Mutating a minibinder against a UspA domain-containing protein

The target is a UspA domain-containing protein from Chlorellaceae.

Target sequence: MGSSETAFAHVVLAILDTSKGFTSASLQAVQAAAKLTVLFVDDASVEGSQLDSKVGKVKSELEGKALPEVAFAEETVPYGDGKTSVALGEVAEAVDADVLVLSSAEVHAHRLDANLLAEFVPCAVLILP

Starting binder sequence: GEVEAELYVDEDGNLVLELEGETITLPGVDPLKARIHPVDGDEIEVYSFVPYDEDEVTVDENEVVLIINIEFWRRKHR

This is the structural model for those sequences.
Amino acid sequence: MGSSETAFAHVVLAILDTSKGFTSASLQAVQAAAKLTVLFVDDASVEGSQLDSKVGKVKSELEGKALPEVAFAEETVPYGDGKTSVALGEVAEAVDADVLVLSSAEVHAHRLDANLLAEFVPCAVLILP
Amino acid sequence: GEVEAELYVDEDGNLVLELEGETITLPGVDPLKARIHPVDGDEIEVYSFVPYDEDEVTVDENEVVLIINIEFWRRKHR
Repeated sequence: MGSSETAFAHVVLAILDTSKGFTSASLQAVQAAAKLTVLFVDDASVEGSQLDSKVGKVKSELEGKALPEVAFAEETVPYGDGKTSVALGEVAEAVDADVLVLSSAEVHAHRLDANLLAEFVPCAVLILP
Repeated sequence: GEVEAELYVDEDGNLVLELEGETITLPGVDPLKARIHPVDGDEIEVYSFVPYDEDEVTVDENEVVLIINIEFWRRKHR
């Protein structure tokens, strides 16, 4: 039992604000994955960027990196009521993720509650500076 | 119930968490900032890599935090 090759078979990287780049820690975590799903989480109260634009930006940030198979997904959630944690849990369950990766800056900026993440996300949640 | 967890550094310098017979390797995490802070029983399990002495987990921008709900973990790895 347990992985003998990589730490994470399927990583979901959630991005709540595409204007920020990847941290070094987030890049290392996603490069360890056998499969990566990049999940954009949009605020329903704000008109968001087109998905193609966000995908292009992420691909630009990952250019030249040794990466696994990459998939992209998008969820739109109501602002400020814990719905983001529920949506993250629903996506993680739907894709059978082994770990959900978040940046600490986005956790603080969007006021994500660690207890709600633990309650609703059915895989490990890794929050990186 | 009792939680079987072990935190160590592997040969490559990676922080490794062994939890209930499964292994999680955390590349890019500074081992000196890592701590396990599990909660017994069926409660939500939260791990902080900085000393924590409150009932509630907070996330600092300078920390690595690993959150595992032990009930979900057990169902997934049963």

All structures and effects on binding described here come from computational prediction, not from experiments.

How does a mutant with E22→V in binder strand 3 and F72→Y in helix 1 compare with the parent sequence, initially the starting binder?

Result: It is inferior by the score. In the parent, E22 has no lasting target contact, while F72 rests against target E119, V121 and P122. The mutant cannot be placed reliably on the target, and neither mutation can be singled out.

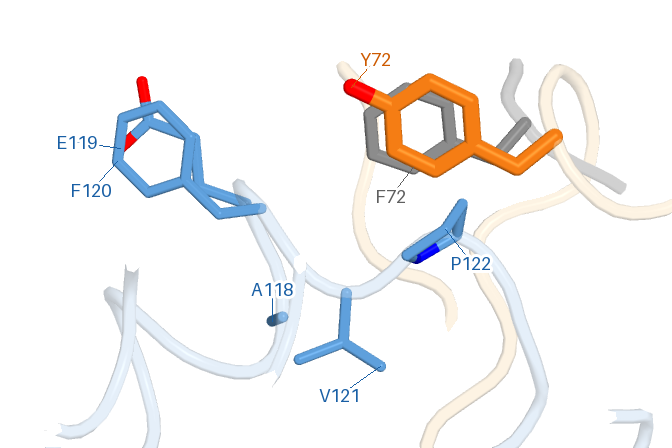
F72→Y near target E119, V121 and P122, with the old side chain gray, the new one orange and target residues blue. Throughout, dashed lines are the polar contacts of just the one model drawn; a bond that most other predictions lack is treated as absent in the text.

What happens with P27→L in a binder loop and K76→P in helix 1?

Result: The calculation disfavors the pair. P27 only grazes target Q28 and A32, but K76 forms a salt bridge with target D98 and a hydrogen bond to the A97 backbone. The mutant's placement is uncertain. Proline removes the charge and may disturb the helix, though P27→L could also contribute.

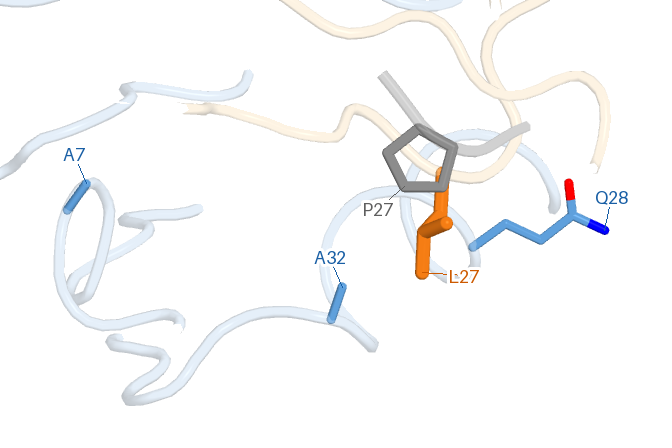
P27→L near target A7, Q28 and A32.

How does the binder fare with V57→I in a loop and K76→R?

Result: The score is essentially unchanged. V57 skims target A114, whereas the larger isoleucine lies against A114 and N115 and makes a backbone hydrogen bond to N115. Arginine keeps the positive charge, bridging to target D96 and D98 but losing the A97 bond. Neither mutation is kept.

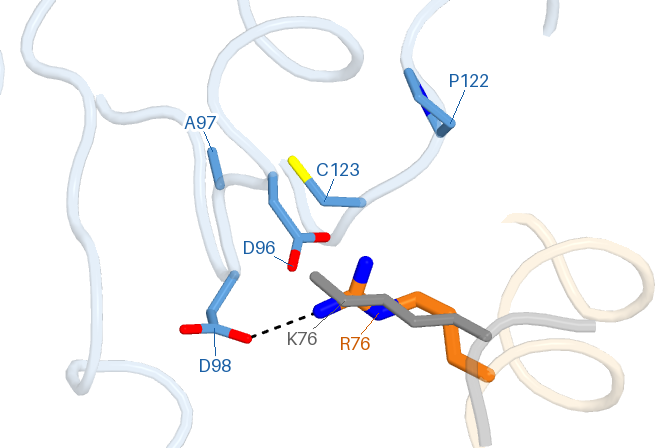
K76→R near target D96, A97 and D98.

What does L66→E do in binder strand 6?

Result: This mutant is disfavored by the calculation. L66 sits against target L126, and with glutamate no dependable binding arrangement emerges. A charge is probably costly beside this hydrophobic side chain.

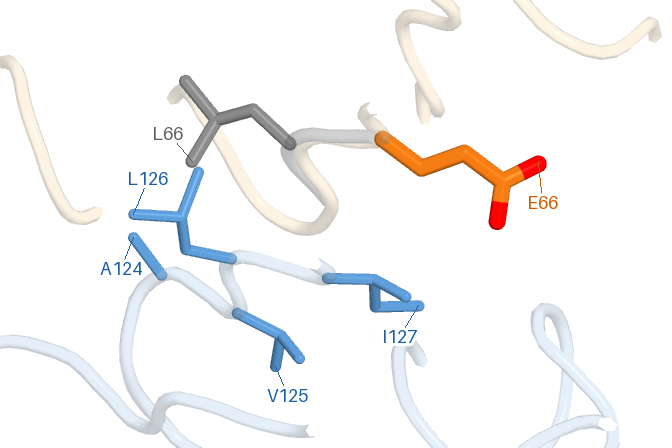
L66→E near target A124, V125, L126 and I127.

What is the effect of V57→I alone?

Result: It ties with the parent sequence. Isoleucine again engages target A114 and N115, and binder I67 gains contact with target V125. However, binder L26 leaves target L126 and F72 leaves target E119, so gains and losses may cancel. Valine stays.

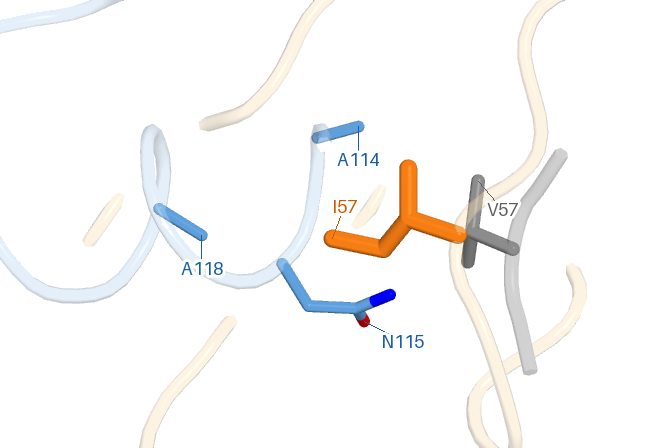
V57→I near target A114, N115 and A118.

How does E56→K, a charge reversal in a binder loop, compare?

Result: The calculation has no real preference. Neither side chain holds a target contact, which may explain why the charge matters little. The parent is retained.

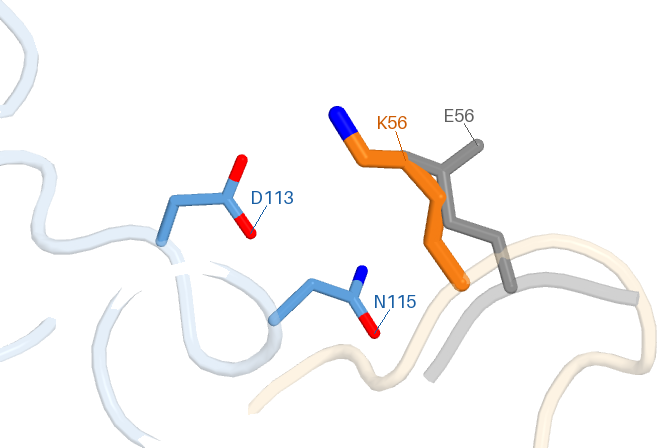
E56→K near target D113 and N115.

What follows from V64→T in binder strand 6?

Result: The score stays level. Valine presses against target L128 and P129, while the similarly shaped but more polar threonine only brushes L126 through P129. Binder N69 gains packing against target A118, perhaps compensating. The mutation is not adopted.

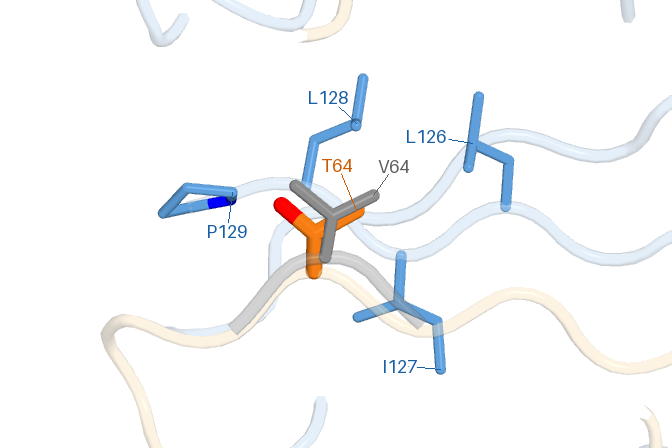
V64→T near target L126, I127, L128 and P129.

How do L26→I in binder strand 3 and I67→N in strand 6 fare together?

Result: By the score, they are inferior to the parent. L26 contacts target F8 and L126. I67 contacts target A114 and A118 and pairs its backbone with V125. The mutant has no trustworthy placement. Altered branching at 26, added polarity at 67, or both could be responsible.

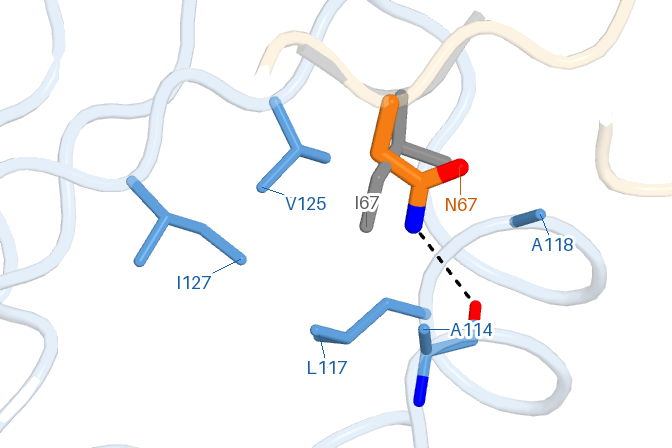
I67→N near target A114, A118 and V125.

What does F72→R do in binder helix 1?

Result: The calculation disfavors it. The phenylalanine ring lies against target E119, V121 and P122, and with arginine the complex is no longer confidently modelled. A flexible, charged side chain is probably a poor substitute on this partly nonpolar surface.

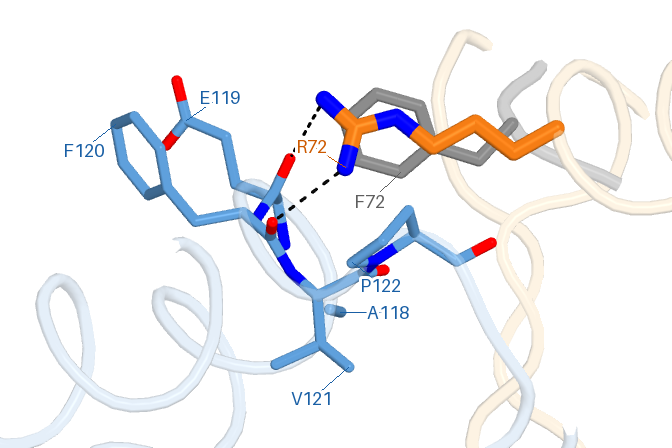
F72→R near target E119, F120, V121 and P122.

What comes of P38→L in binder strand 4?

Result: The mutant is far superior by the score and becomes the parent sequence. Neither residue makes a steady target contact. Elsewhere, binder I24 and W73 gain contact with target A7 and V57 gains a backbone hydrogen bond to target N115, while packing on target I127, A114 and E119 diminishes. These shifts do not clearly explain the gain. Leucine may suit the strand better, since proline lacks a backbone NH.

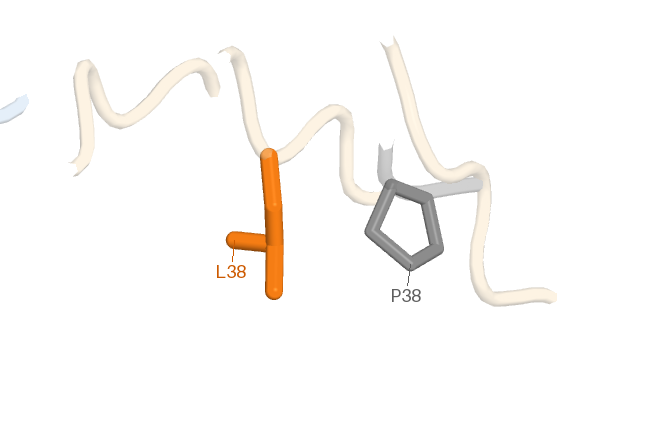
P38→L, with no target residue close enough to be drawn.

How does K76→R alone compare with this parent?

Result: The two are about equal by the score. Both residues bond to the target A97 backbone and form a salt bridge with D98, suggesting that either positive side chain serves. Lysine stays.

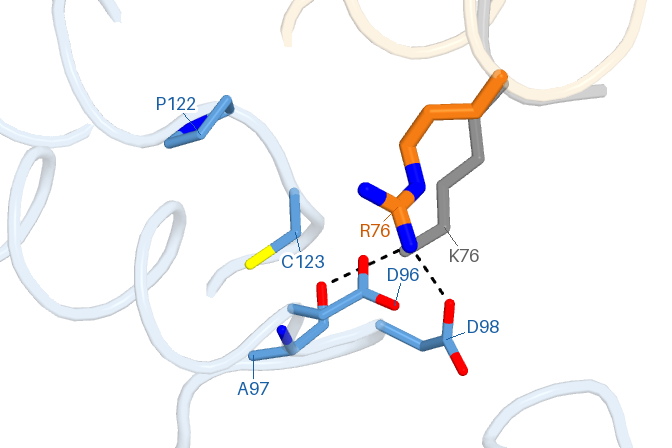
K76→R near target D96, A97 and D98.

What does F72→Y do alone, with L38 in place?

Result: It makes no appreciable difference to the score. Tyrosine covers target V121 and P122 just as phenylalanine does, and its hydroxyl adds no hydrogen bond to the target. The parent is unchanged.

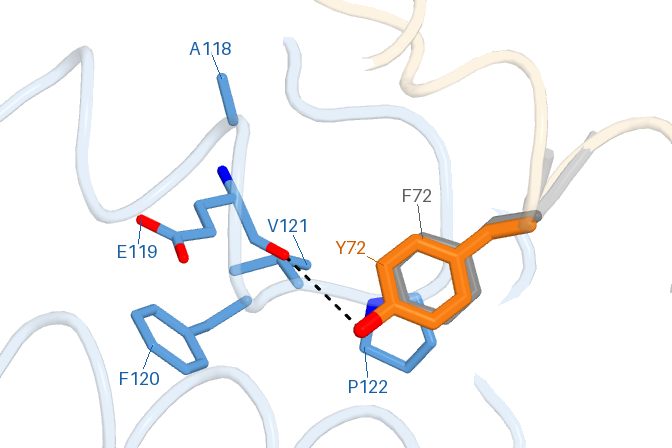
F72→Y near target V121 and P122.

What happens when the binder loop mutation P27→Y accompanies F72→Y?

Result: The calculation favors this mutant, and both mutations enter the parent sequence. P27 only skirts target Q28, whereas Y27 spreads across Q28, A29, Q31 and A32 and forms a backbone-to-backbone hydrogen bond with A29. Y72 adds contact with target F120 and a bond to the E119 backbone, and binder V59 and E61 gain backbone bonds to target H108. Because F72→Y alone is neutral, P27→Y probably drives the gain, although it may need Y72.

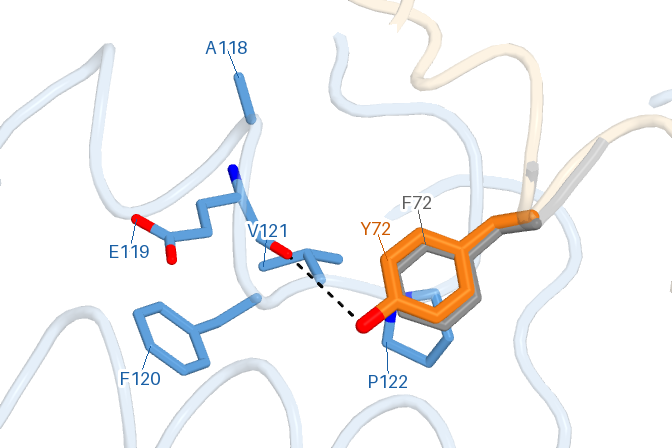
F72→Y near target E119, F120, V121 and P122.

How does the binder respond to I67→N with Y72→M?

Result: It is strongly disfavored by the calculation. N67 keeps the backbone pairing with target V125 but loses isoleucine's packing on A118. M72 retains only P122 among tyrosine's target partners, and binder L26 and L66 both leave target F8. Lost nonpolar packing is a likely cause, but the blame cannot be divided between the mutations.

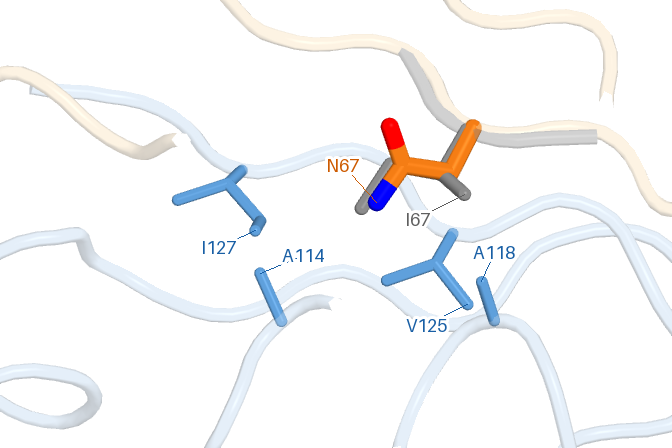
I67→N near target A114, A118, V125 and I127.

What is the effect of Y27→P together with Y72→R?

Result: The combination is inferior by the score. Proline gives up tyrosine's broad contact and the bond to target A29, leaving a slight touch on Q28. R72 keeps target E119, F120 and P122 but loses V121. Either change may contribute, and both tyrosines stay.

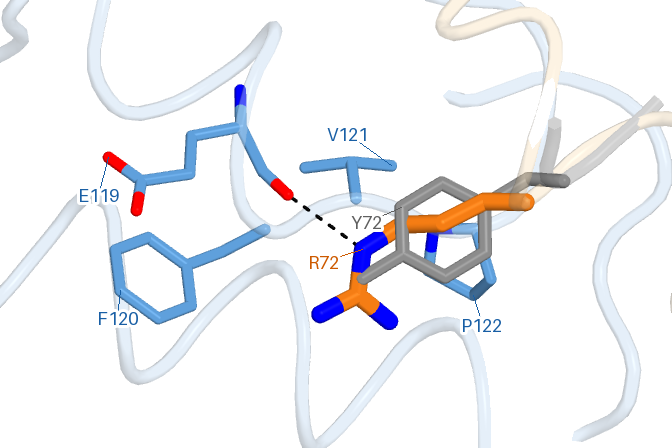
Y72→R near target E119, F120, V121 and P122.

How do the binder loop mutations E61→L and E63→D compare with the parent?

Result: The calculation rates them about the same. L61 still lies against target H108 and adds S104, to which its backbone hydrogen bond moves. Either acid at 63 merely grazes target I127 and P129. A bond made through the backbone may explain the tolerance at 61. Neither mutation is carried forward.

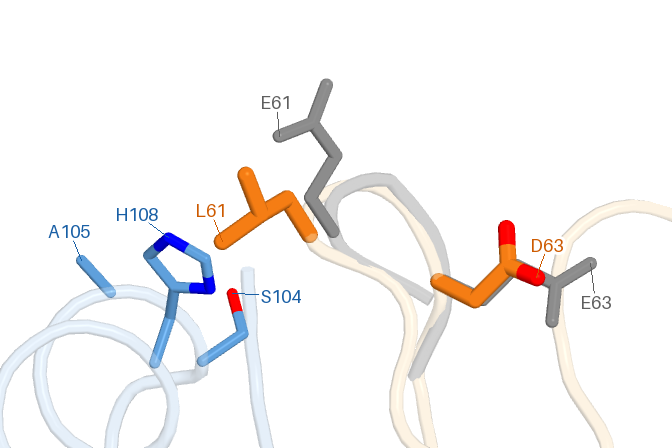
E61→L and E63→D near target S104, A105 and H108.

What does L66→R do in binder strand 6?

Result: By the score, it is far inferior. Leucine contacts target F8 and L126. Arginine keeps L126 and gains a salt bridge with target E5, but loses F8. Binder I24 and L26 also leave F8, and L26 leaves L126. The salt bridge apparently cannot repay the disruption of this hydrophobic cluster, and the earlier glutamate result likewise argues against charge here.

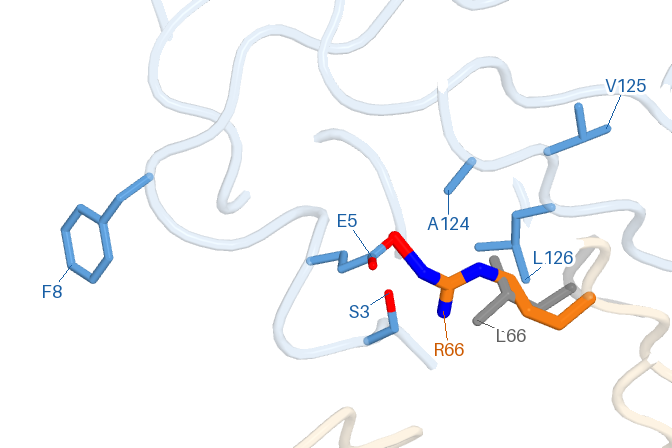
L66→R near target E5, F8 and L126.

What follows from E56→D in a binder loop?

Result: The score hardly moves. The shorter aspartate settles against target N115, which glutamate only brushes, but the closer contact brings no predicted benefit. Glutamate stays.

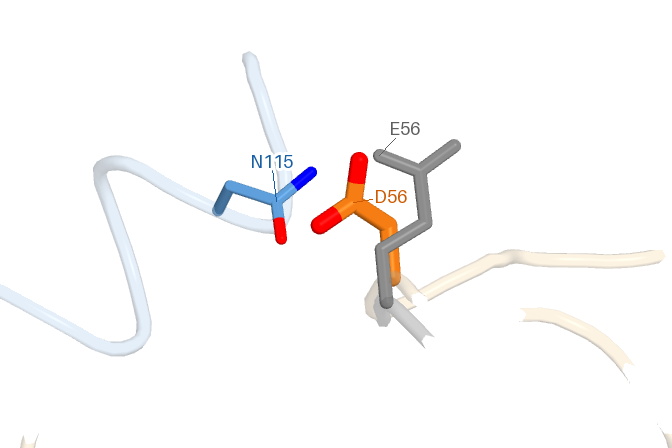
E56→D near target N115.

The best design overall carries P27→Y, P38→L and F72→Y. It is far superior to the start by the score, and its interface is confidently predicted.

Final binder sequence: GEVEAELYVDEDGNLVLELEGETITLYGVDPLKARIHLVDGDEIEVYSFVPYDEDEVTVDENEVVLIINIEYWRRKHR

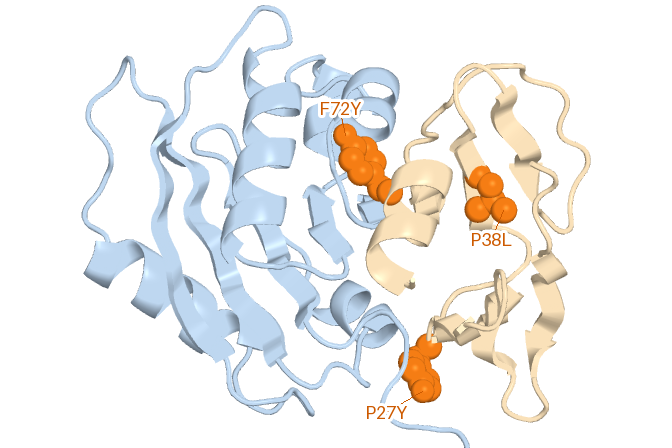
The final complex, with the target pale blue, the binder pale orange and side chains that differ from the start as orange spheres.

The predictions favor a binder that pairs its strand 6 backbone with the target, V65 to target I127 and I67 to target V125, and surrounds that pairing with hydrophobic side chains. Binder I24, L26 and L66 gather at target F8, the leucines also covering L126, while I67 and I68 meet target A118 and A124.

Around this core, they favor tyrosine at binder 27 against target Q28, A29, Q31 and A32, an aromatic ring at 72 against target V121 and P122, and lysine or arginine at 76 beside target D98. Away from the interface, leucine is strongly preferred to proline at 38. Binder positions 56, 57, 61, 63 and 64 tolerate the substitutions tried.

The predictions argue against either charge at binder 66, and against arginine replacing phenylalanine at 72. Asparagine at 67, methionine at 72, isoleucine at 26, leucine at 27 and proline at 76 also warrant caution, although each appears only alongside another mutation.